Biochemist: What surface does this minibinder cover on its target, glutathione S-transferase?

The target sequence is MSIIFHITRCEQWENAKLEGVYRGDTLDSEGFVHCSTSKQIVKVANTLFRSQKGLVLLSIETGRVQSEIRYEGAEGSELYPHIYGPLNINAVVKVIDFEPAKNGMFVPPKGIRQSRHKPPCSGRGH

The starting binder is MYEEFLRELIELAKEFYRTGDPKVYRKIYKAAKRYAEEAKRKDPEAKYDFRAYFKKGTIIVVFFRNDEIFLFITIDKNLNVSIEKGKAFYIAQ

Here is the predicted structure of the unmutated complex.
Amino acid sequence: MSIIFHITRCEQWENAKLEGVYRGDTLDSEGFVHCSTSKQIVKVANTLFRSQKGLVLLSIETGRVQSEIRYEGAEGSELYPHIYGPLNINAVVKVIDFEPAKNGMFVPPKGIRQSRHKPPCSGRGH
Amino acid sequence: MYEEFLRELIELAKEFYRTGDPKVYRKIYKAAKRYAEEAKRKDPEAKYDFRAYFKKGTIIVVFFRNDEIFLFITIDKNLNVSIEKGKAFYIAQ
Repeated sequence: MSIIFHITRCEQWENAKLEGVYRGDTLDSEGFVHCSTSKQIVKVANTLFRSQKGLVLLSIETGRVQSEIRYEGAEGSELYPHIYGPLNINAVVKVIDFEPAKNGMFVPPKGIRQSRHKPPCSGRGH
Repeated sequence: MYEEFLRELIELAKEFYRTGDPKVYRKIYKAAKRYAEEAKRKDPEAKYDFRAYFKKGTIIVVFFRNDEIFLFITIDKNLNVSIEKGKAFYIAQ
């Protein structure tokens, strides 16, 4: 079993937990949920998510994902995991606050960087 | 190659914005994949990669040589096309 990652907004993840399933922004338009391996995540973040705040990184255990996972990309190059369908919540084994540095760029998250006194997506609903 | 790819991409973007059909998006994805693979064939010592996304109502297609962007294309719903070419673009031709 391996871990793959998905970048999404904190509010979007919180709503998905209430609804029991995560669909993301691209499932209806593209047909799949975009994911990344650990070594792909910073490149994707800095290309497509630069300076965006309020993001979380979902750690997804591939063996728990109910929808089909395809690894797709150019032949002879990096393949990216794509989830072709809704993401069941119990496949997400960890959620990490994923904030850009002051210059708007992201760095690799550490698995324990989250504050133990502040859960992910904190601060709303006060 | 680049000119033909760009022409195909714009025509597919028109159809995608008209229909919203993920099957048309798949054609966009496959066109980008072919362009990246063509670049690899002409420069086999380098690593080539691409990403295609539909994000916030905009088609985004980006190409990498050795993890550096060499072509960044956006096409919005009004068919405004933005193209940024990196230094490696001329190597990937």

Structural biologist: It spans helices, strands and loops of the target, from Ser29 and Glu30, across a largely nonpolar patch around Thr47, Leu48 and Tyr80 with Lys43 beside it, to the acidic stretch from Glu72 to Glu78. All structures and binding effects here are computed, not measured.

Biochemist: Binder Phe64 rests against target Lys43 and Thr47. Would F64Y make the complex more or less stable?

Structural biologist: About equally stable, by prediction. Tyrosine keeps both contacts and adds a hydrogen bond to Thr47 without evident benefit, so the start remains the running best.

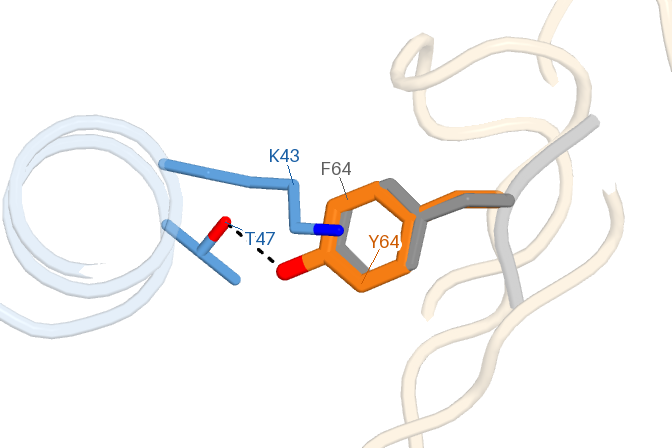
F64Y beside target Lys43 and Thr47, with the old side chain gray, the new one orange and target residues blue. Here and below, any dashes link polar atoms that lie close in one sampled model; the discussion ignores those that don't recur across predictions.

Biochemist: Binder Glu37 touches target Ala74 and Glu75, hydrogen-bonding to the latter's backbone despite their like charges. Which way does E37K shift affinity?

Structural biologist: Sharply downward, in the model. Lysine only grazes Glu75, suggesting that the backbone bond and fit matter more than complementary charge.

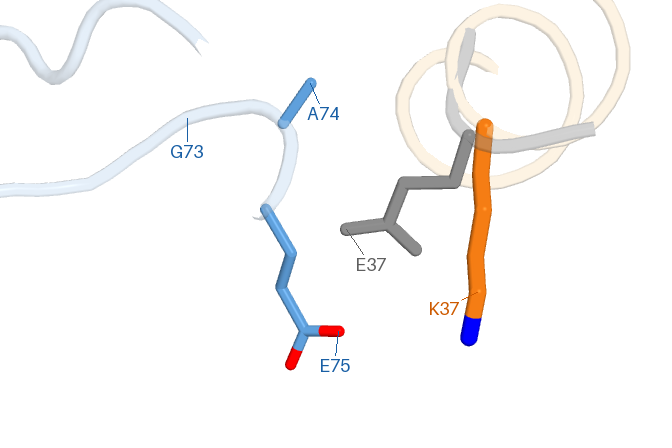
E37K with target Gly73, Ala74 and Glu75.

Biochemist: On the binder's first strand, Arg51 hydrogen-bonds to target His34 and His82 and touches Tyr80. Do we lose affinity with R51H?

Structural biologist: No, a large gain is predicted, making this the running best. Histidine nestles against target Val44, Thr47 and Tyr80 and hydrogen-bonds to Tyr80. A compact ring probably suits this patch better than a long, charged chain.

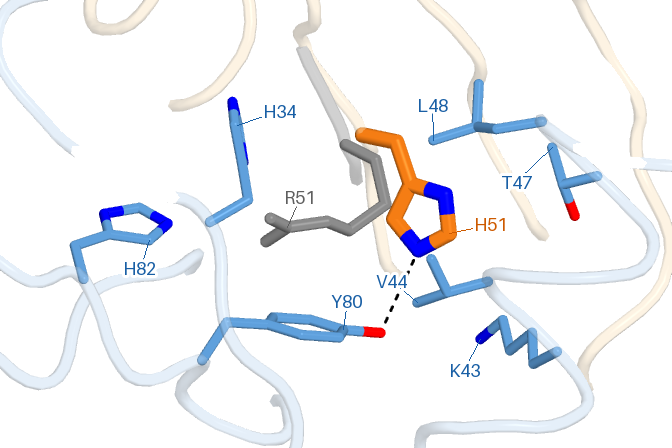
R51H with target His34, Val44, Thr47, Tyr80 and His82.

Biochemist: Binder Asp49 forms a salt bridge with target Lys43 and a hydrogen bond with Tyr80, while binder Lys55 contacts target Phe49 and Gln52. How stable is the complex with D49I+K55N?

Structural biologist: Far less stable, by prediction, with no reliable binding arrangement. Isoleucine cannot make aspartate's polar bonds, but either replacement could be responsible.

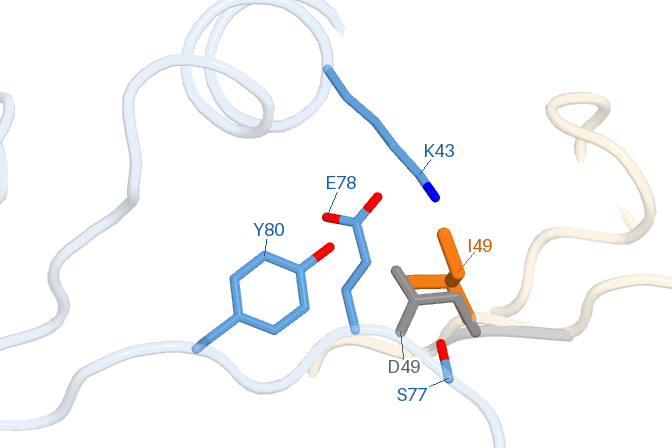
D49I overlaid on the earlier design's pose, near target Lys43 and Tyr80.

Biochemist: Lys33, on the binder's second helix, lies against target Gly73 and Ala74. Where does K33Q move affinity?

Structural biologist: Likely in neither direction. Glutamine trades that packing for a hydrogen bond to the Gly73 backbone, apparently an even exchange in the model.

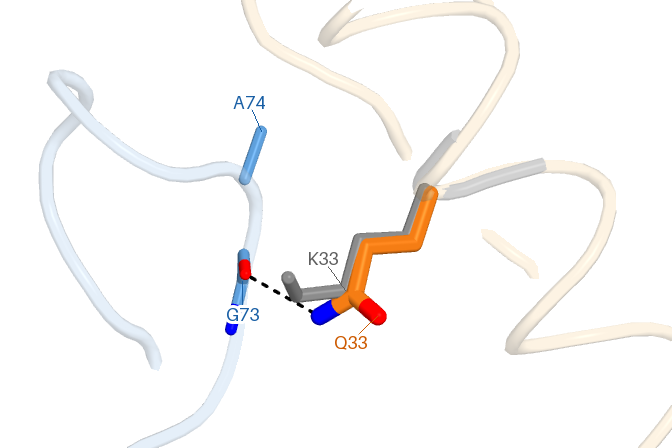
K33Q with target Gly73 and Ala74.

Biochemist: Binder Phe50 also covers target Gly73 and Ala74, and binder Ile69 grazes target Thr47. Does F50S+I69R cost affinity?

Structural biologist: Yes, predicted affinity falls steeply, and the binder's placement becomes uncertain. Losing the ring or adding a bulky charge could each explain it.

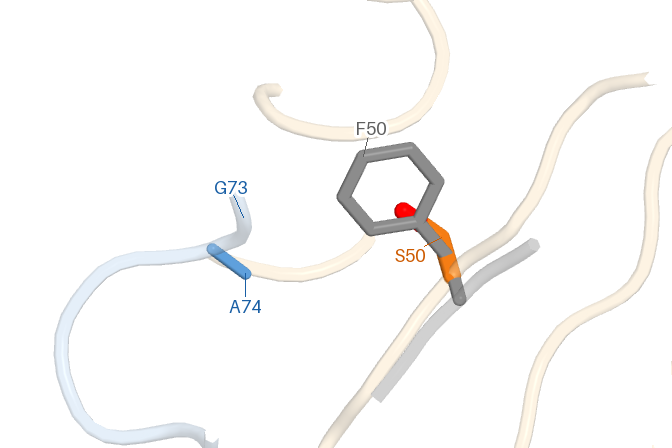
F50S overlaid on the earlier design's pose, near target Gly73 and Ala74.

Biochemist: Binder Tyr25 hydrogen-bonds to target Glu30 and touches Phe32, while binder Asp49 pairs with target Lys43. Is the complex more or less stable with Y25E+D49E?

Structural biologist: Much less stable, in the prediction, and no dependable pose emerges. The new Glu25 may repel target Glu30, and the longer acid at 49 may fit poorly.

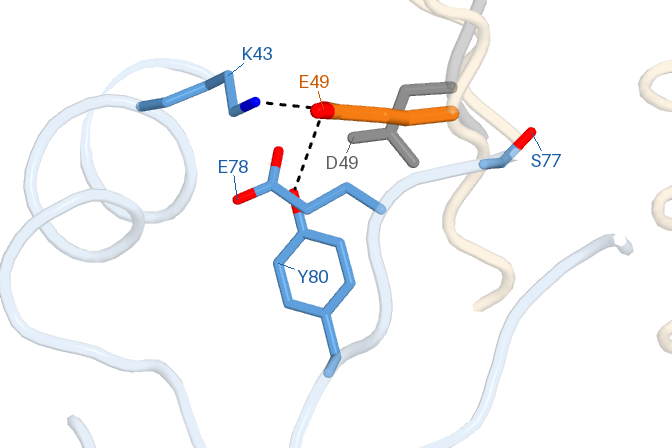
D49E with target Lys43, Ser77, Glu78 and Tyr80.

Biochemist: Ile69, on the binder's third strand, hardly reaches target Thr47. Which direction does affinity take with I69H alone?

Structural biologist: A large drop is predicted. Histidine finds no lasting target contact, and small contact changes elsewhere don't readily explain the loss.

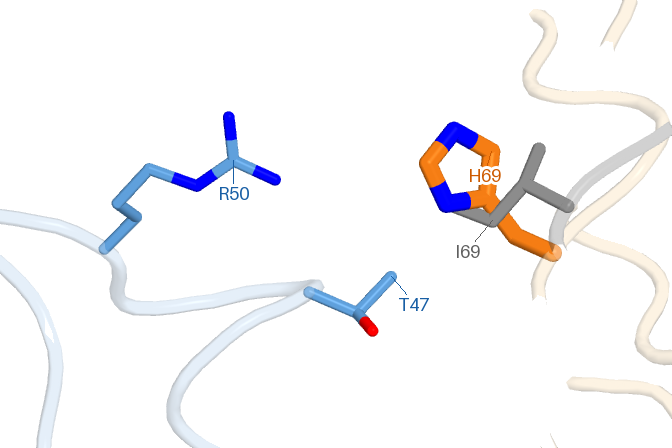
I69H with target Thr47 and Arg50.

Biochemist: Binder Asp49 holds target Lys43 and Tyr80, and binder Tyr53 lies against target Thr26, His34 and Leu48. Do we lose affinity with D49V+Y53S?

Structural biologist: Yes, heavily, according to the model, which cannot place the binder with confidence. A charge and a broad ring disappear together, so either may matter.

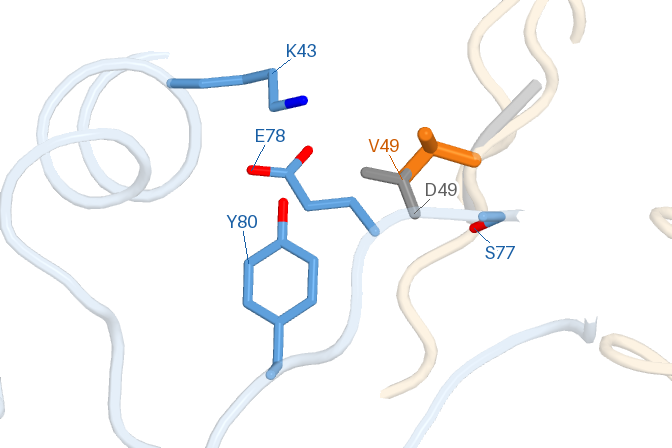
D49V with target Lys43, Ser77, Glu78 and Tyr80.

Biochemist: Binder Lys47, in a loop, forms a salt bridge with target Glu78, and binder Phe72 skims target Thr47. What does K47R+F72R do to stability?

Structural biologist: Predicted stability is about equal. Binder Arg47 has no steady partner, while Arg72 hydrogen-bonds to the target's Thr47 backbone, perhaps offsetting the lost bridge.

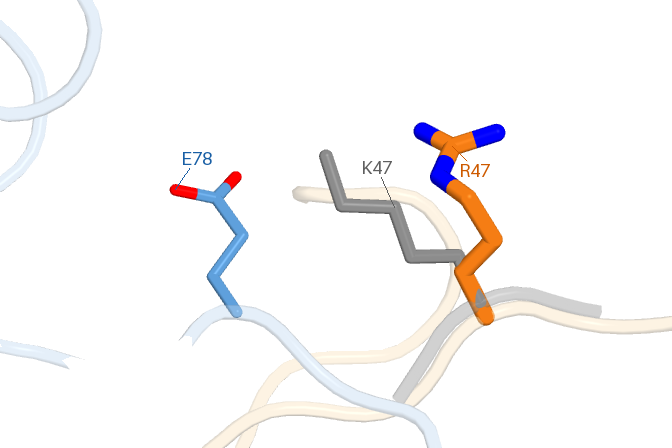
K47R with target Glu78.

Biochemist: Binder Tyr25 meets target Glu30 and Phe32, and binder Glu37 meets target Ala74 and Glu75. Which way does Y25W+E37D shift affinity?

Structural biologist: Upward, by prediction, so both join His51 in the running best. Tryptophan keeps the hydrogen bond to Glu30, and aspartate keeps the one to the Glu75 backbone. Nearby, binder Lys33 now bonds to the target's Gly73 backbone. The helix may sit better, but neither replacement can take sole credit.

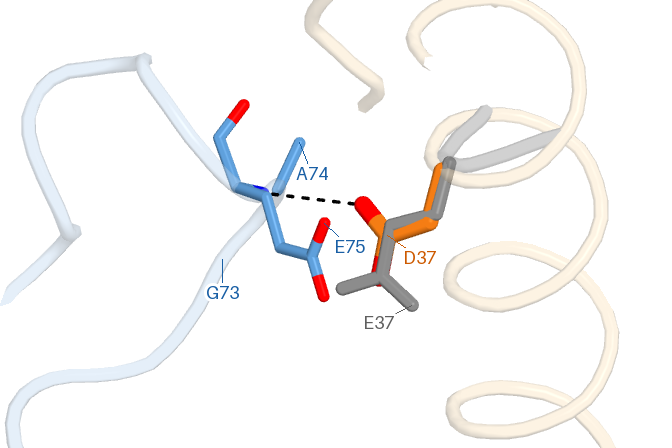
E37D with target Gly73, Ala74 and Glu75.

Biochemist: Binder Trp25 now leans on target Glu30 and hydrogen-bonds to it. Does W25R sacrifice affinity?

Structural biologist: Yes, a severe loss is predicted, with no well-defined pose. Although arginine could pair with glutamate, this site seems to need an aromatic ring.

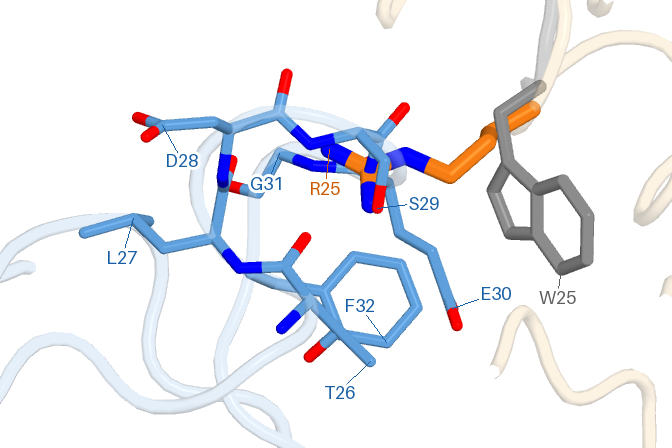
W25R overlaid on the earlier design's pose, near target Ser29, Glu30 and Phe32.

Biochemist: Binder His51 fills the patch around target Val44 and bonds to Tyr80, while binder Phe72 brushes target Thr47. Would H51L+F72Y make the complex more or less stable?

Structural biologist: About equally stable, as modelled. Leucine keeps most of the packing without the hydrogen bond, and tyrosine bonds to the Thr47 backbone. Packing may be what counts at 51, though tyrosine could be compensating.

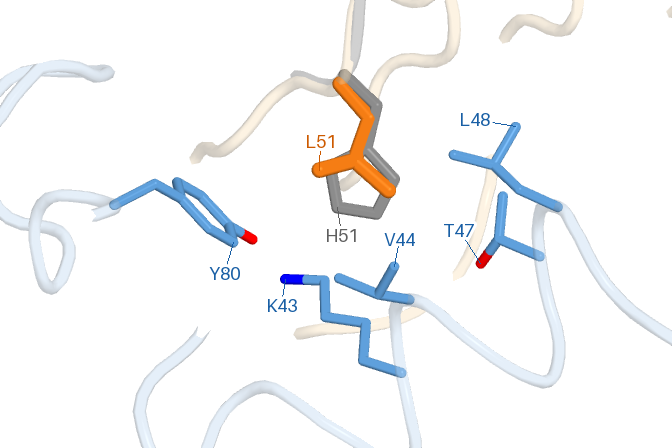
H51L with target Val44, Thr47, Leu48 and Tyr80.

Biochemist: Phe16, on the binder's first helix, touches target Ser29, and binder Lys33 bonds to target Gly73. Where does F16L+K33R take affinity?

Structural biologist: Downward, in the prediction. Leucine loses steady contact, and arginine touches Gly73 without the hydrogen bond. Either loss could contribute.

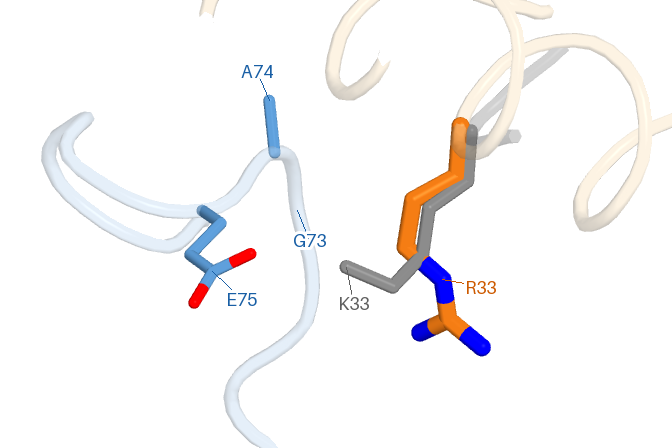
K33R with target Gly73, Ala74 and Glu75.

Biochemist: Binder Asp49 engages target Lys43, Ser77 and Tyr80, and binder Lys55 reaches target Leu48, Phe49 and Gln52. Do we lose affinity with D49V+K55S?

Structural biologist: Yes, computed affinity falls greatly, and no convincing pose remains. Every design replacing Asp49 fares this way, which suggests that it matters, although each carries a second replacement.

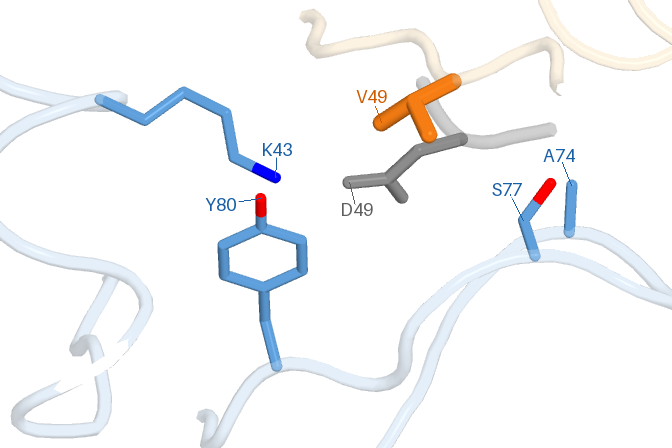
D49V with target Lys43, Ala74, Ser77 and Tyr80.

Biochemist: Binder Trp25 contacts target Glu30, while binder Tyr29 touches target Glu72 and His82 and bonds to the Gly73 backbone. How does stability respond to W25T+Y29N?

Structural biologist: The modelled complex is far less stable. Threonine scarcely reaches the target, and asparagine makes no lasting contact. The binder shifts, and its Arg26 loses target Glu72 and Tyr84, so one or both rings probably help seat this helix.

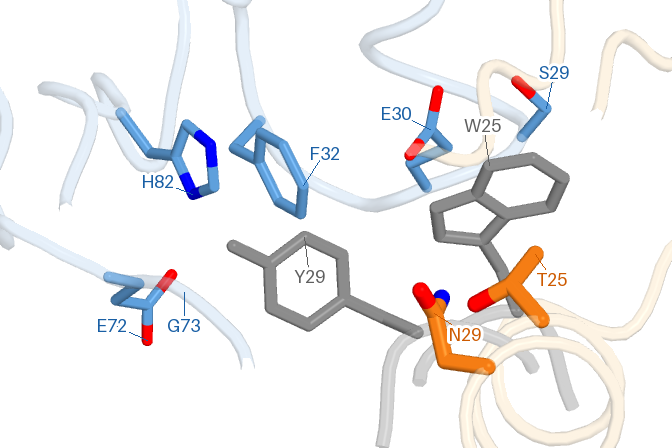
W25T+Y29N with target Ser29, Glu30, Glu72, Gly73 and His82.

Biochemist: Binder Trp25 bonds to target Glu30, and binder Lys55 lies along target Leu48 and Phe49 while bonding to Gln52. Which way does W25Y+K55S move affinity?

Structural biologist: Downward, by prediction. Tyrosine keeps the Glu30 bond and regains target Phe32, but serine has no steady partner, and binder His51 loses some contacts. Shortening Lys55 is a plausible cause, though the ring swap may contribute.

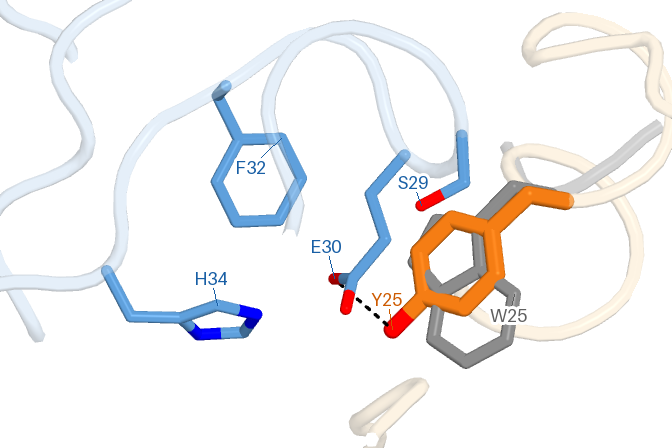
W25Y with target Ser29, Glu30, Phe32 and His34.

Biochemist: Binder Pro22, early in the second helix, touches target Ser29. Does P22H cost affinity?

Structural biologist: No, predicted affinity is kept. Histidine rests against target Glu30 and Gly31 instead, apparently an equivalent contact.

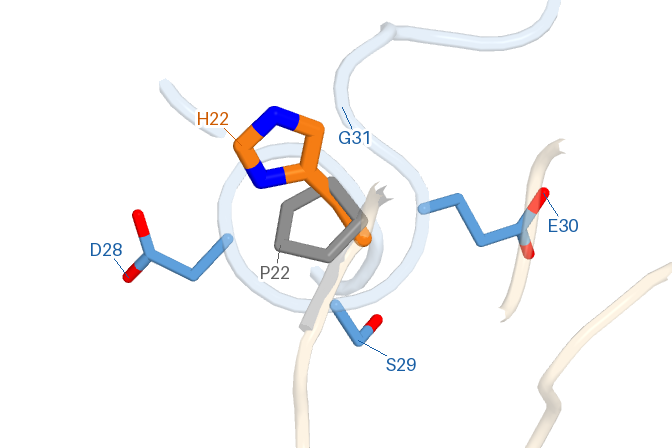
P22H with target Asp28, Ser29, Glu30 and Gly31.

Biochemist: Phe64, on the binder's second strand, still meets target Lys43 and Thr47. Is the complex more or less stable with F64D?

Structural biologist: About equally stable, in the model. Aspartate forms a salt bridge with Lys43, which may balance the lost ring packing and some lost contacts of binder His51.

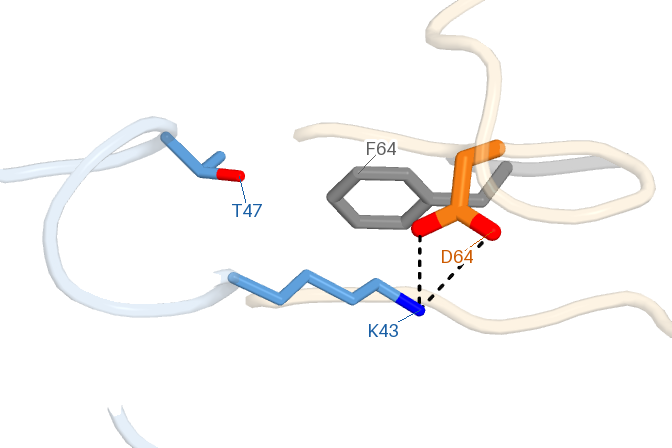
F64D with target Lys43 and Thr47.

Biochemist: Which design is best overall?

Structural biologist: The one carrying R51H+Y25W+E37D, predicted to bind far better than the start, with a confidently modelled interface.

Its sequence is MYEEFLRELIELAKEFYRTGDPKVWRKIYKAAKRYADEAKRKDPEAKYDFHAYFKKGTIIVVFFRNDEIFLFITIDKNLNVSIEKGKAFYIAQ

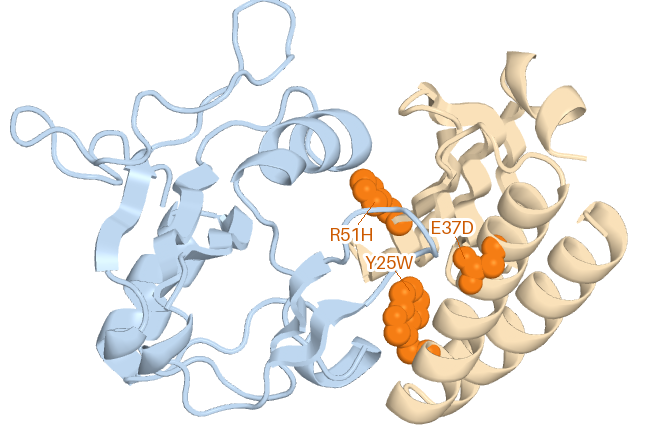
The whole final complex, with the target pale blue, the binder pale orange and the side chains changed by R51H+Y25W+E37D as orange spheres.

Biochemist: So what does this target want from a binder?

Structural biologist: On the binder's first strand, the predictions favor histidine, or perhaps leucine, at 51 against target Val44, Thr47 and Tyr80, and aspartate at 49 facing target Lys43. They also favor keeping binder Phe50, Tyr53 and Lys55, although the evidence for these three and Asp49 comes from paired replacements.

On the second helix, they favor an aromatic hydrogen-bond donor at 25 for target Glu30, probably tyrosine at 29, and an acid at 37 that reaches the target's Glu75 backbone, with Trp25 and Asp37 the best pairing seen. Binder positions 22, 33 and 64 tolerate some variation.

They disfavor shrinking the aromatic side chains at 25, 29, 50 and 53, disturbing binder Ile69 despite its slight contact, and placing a positive charge at 25 or 37 merely because a target glutamate is near.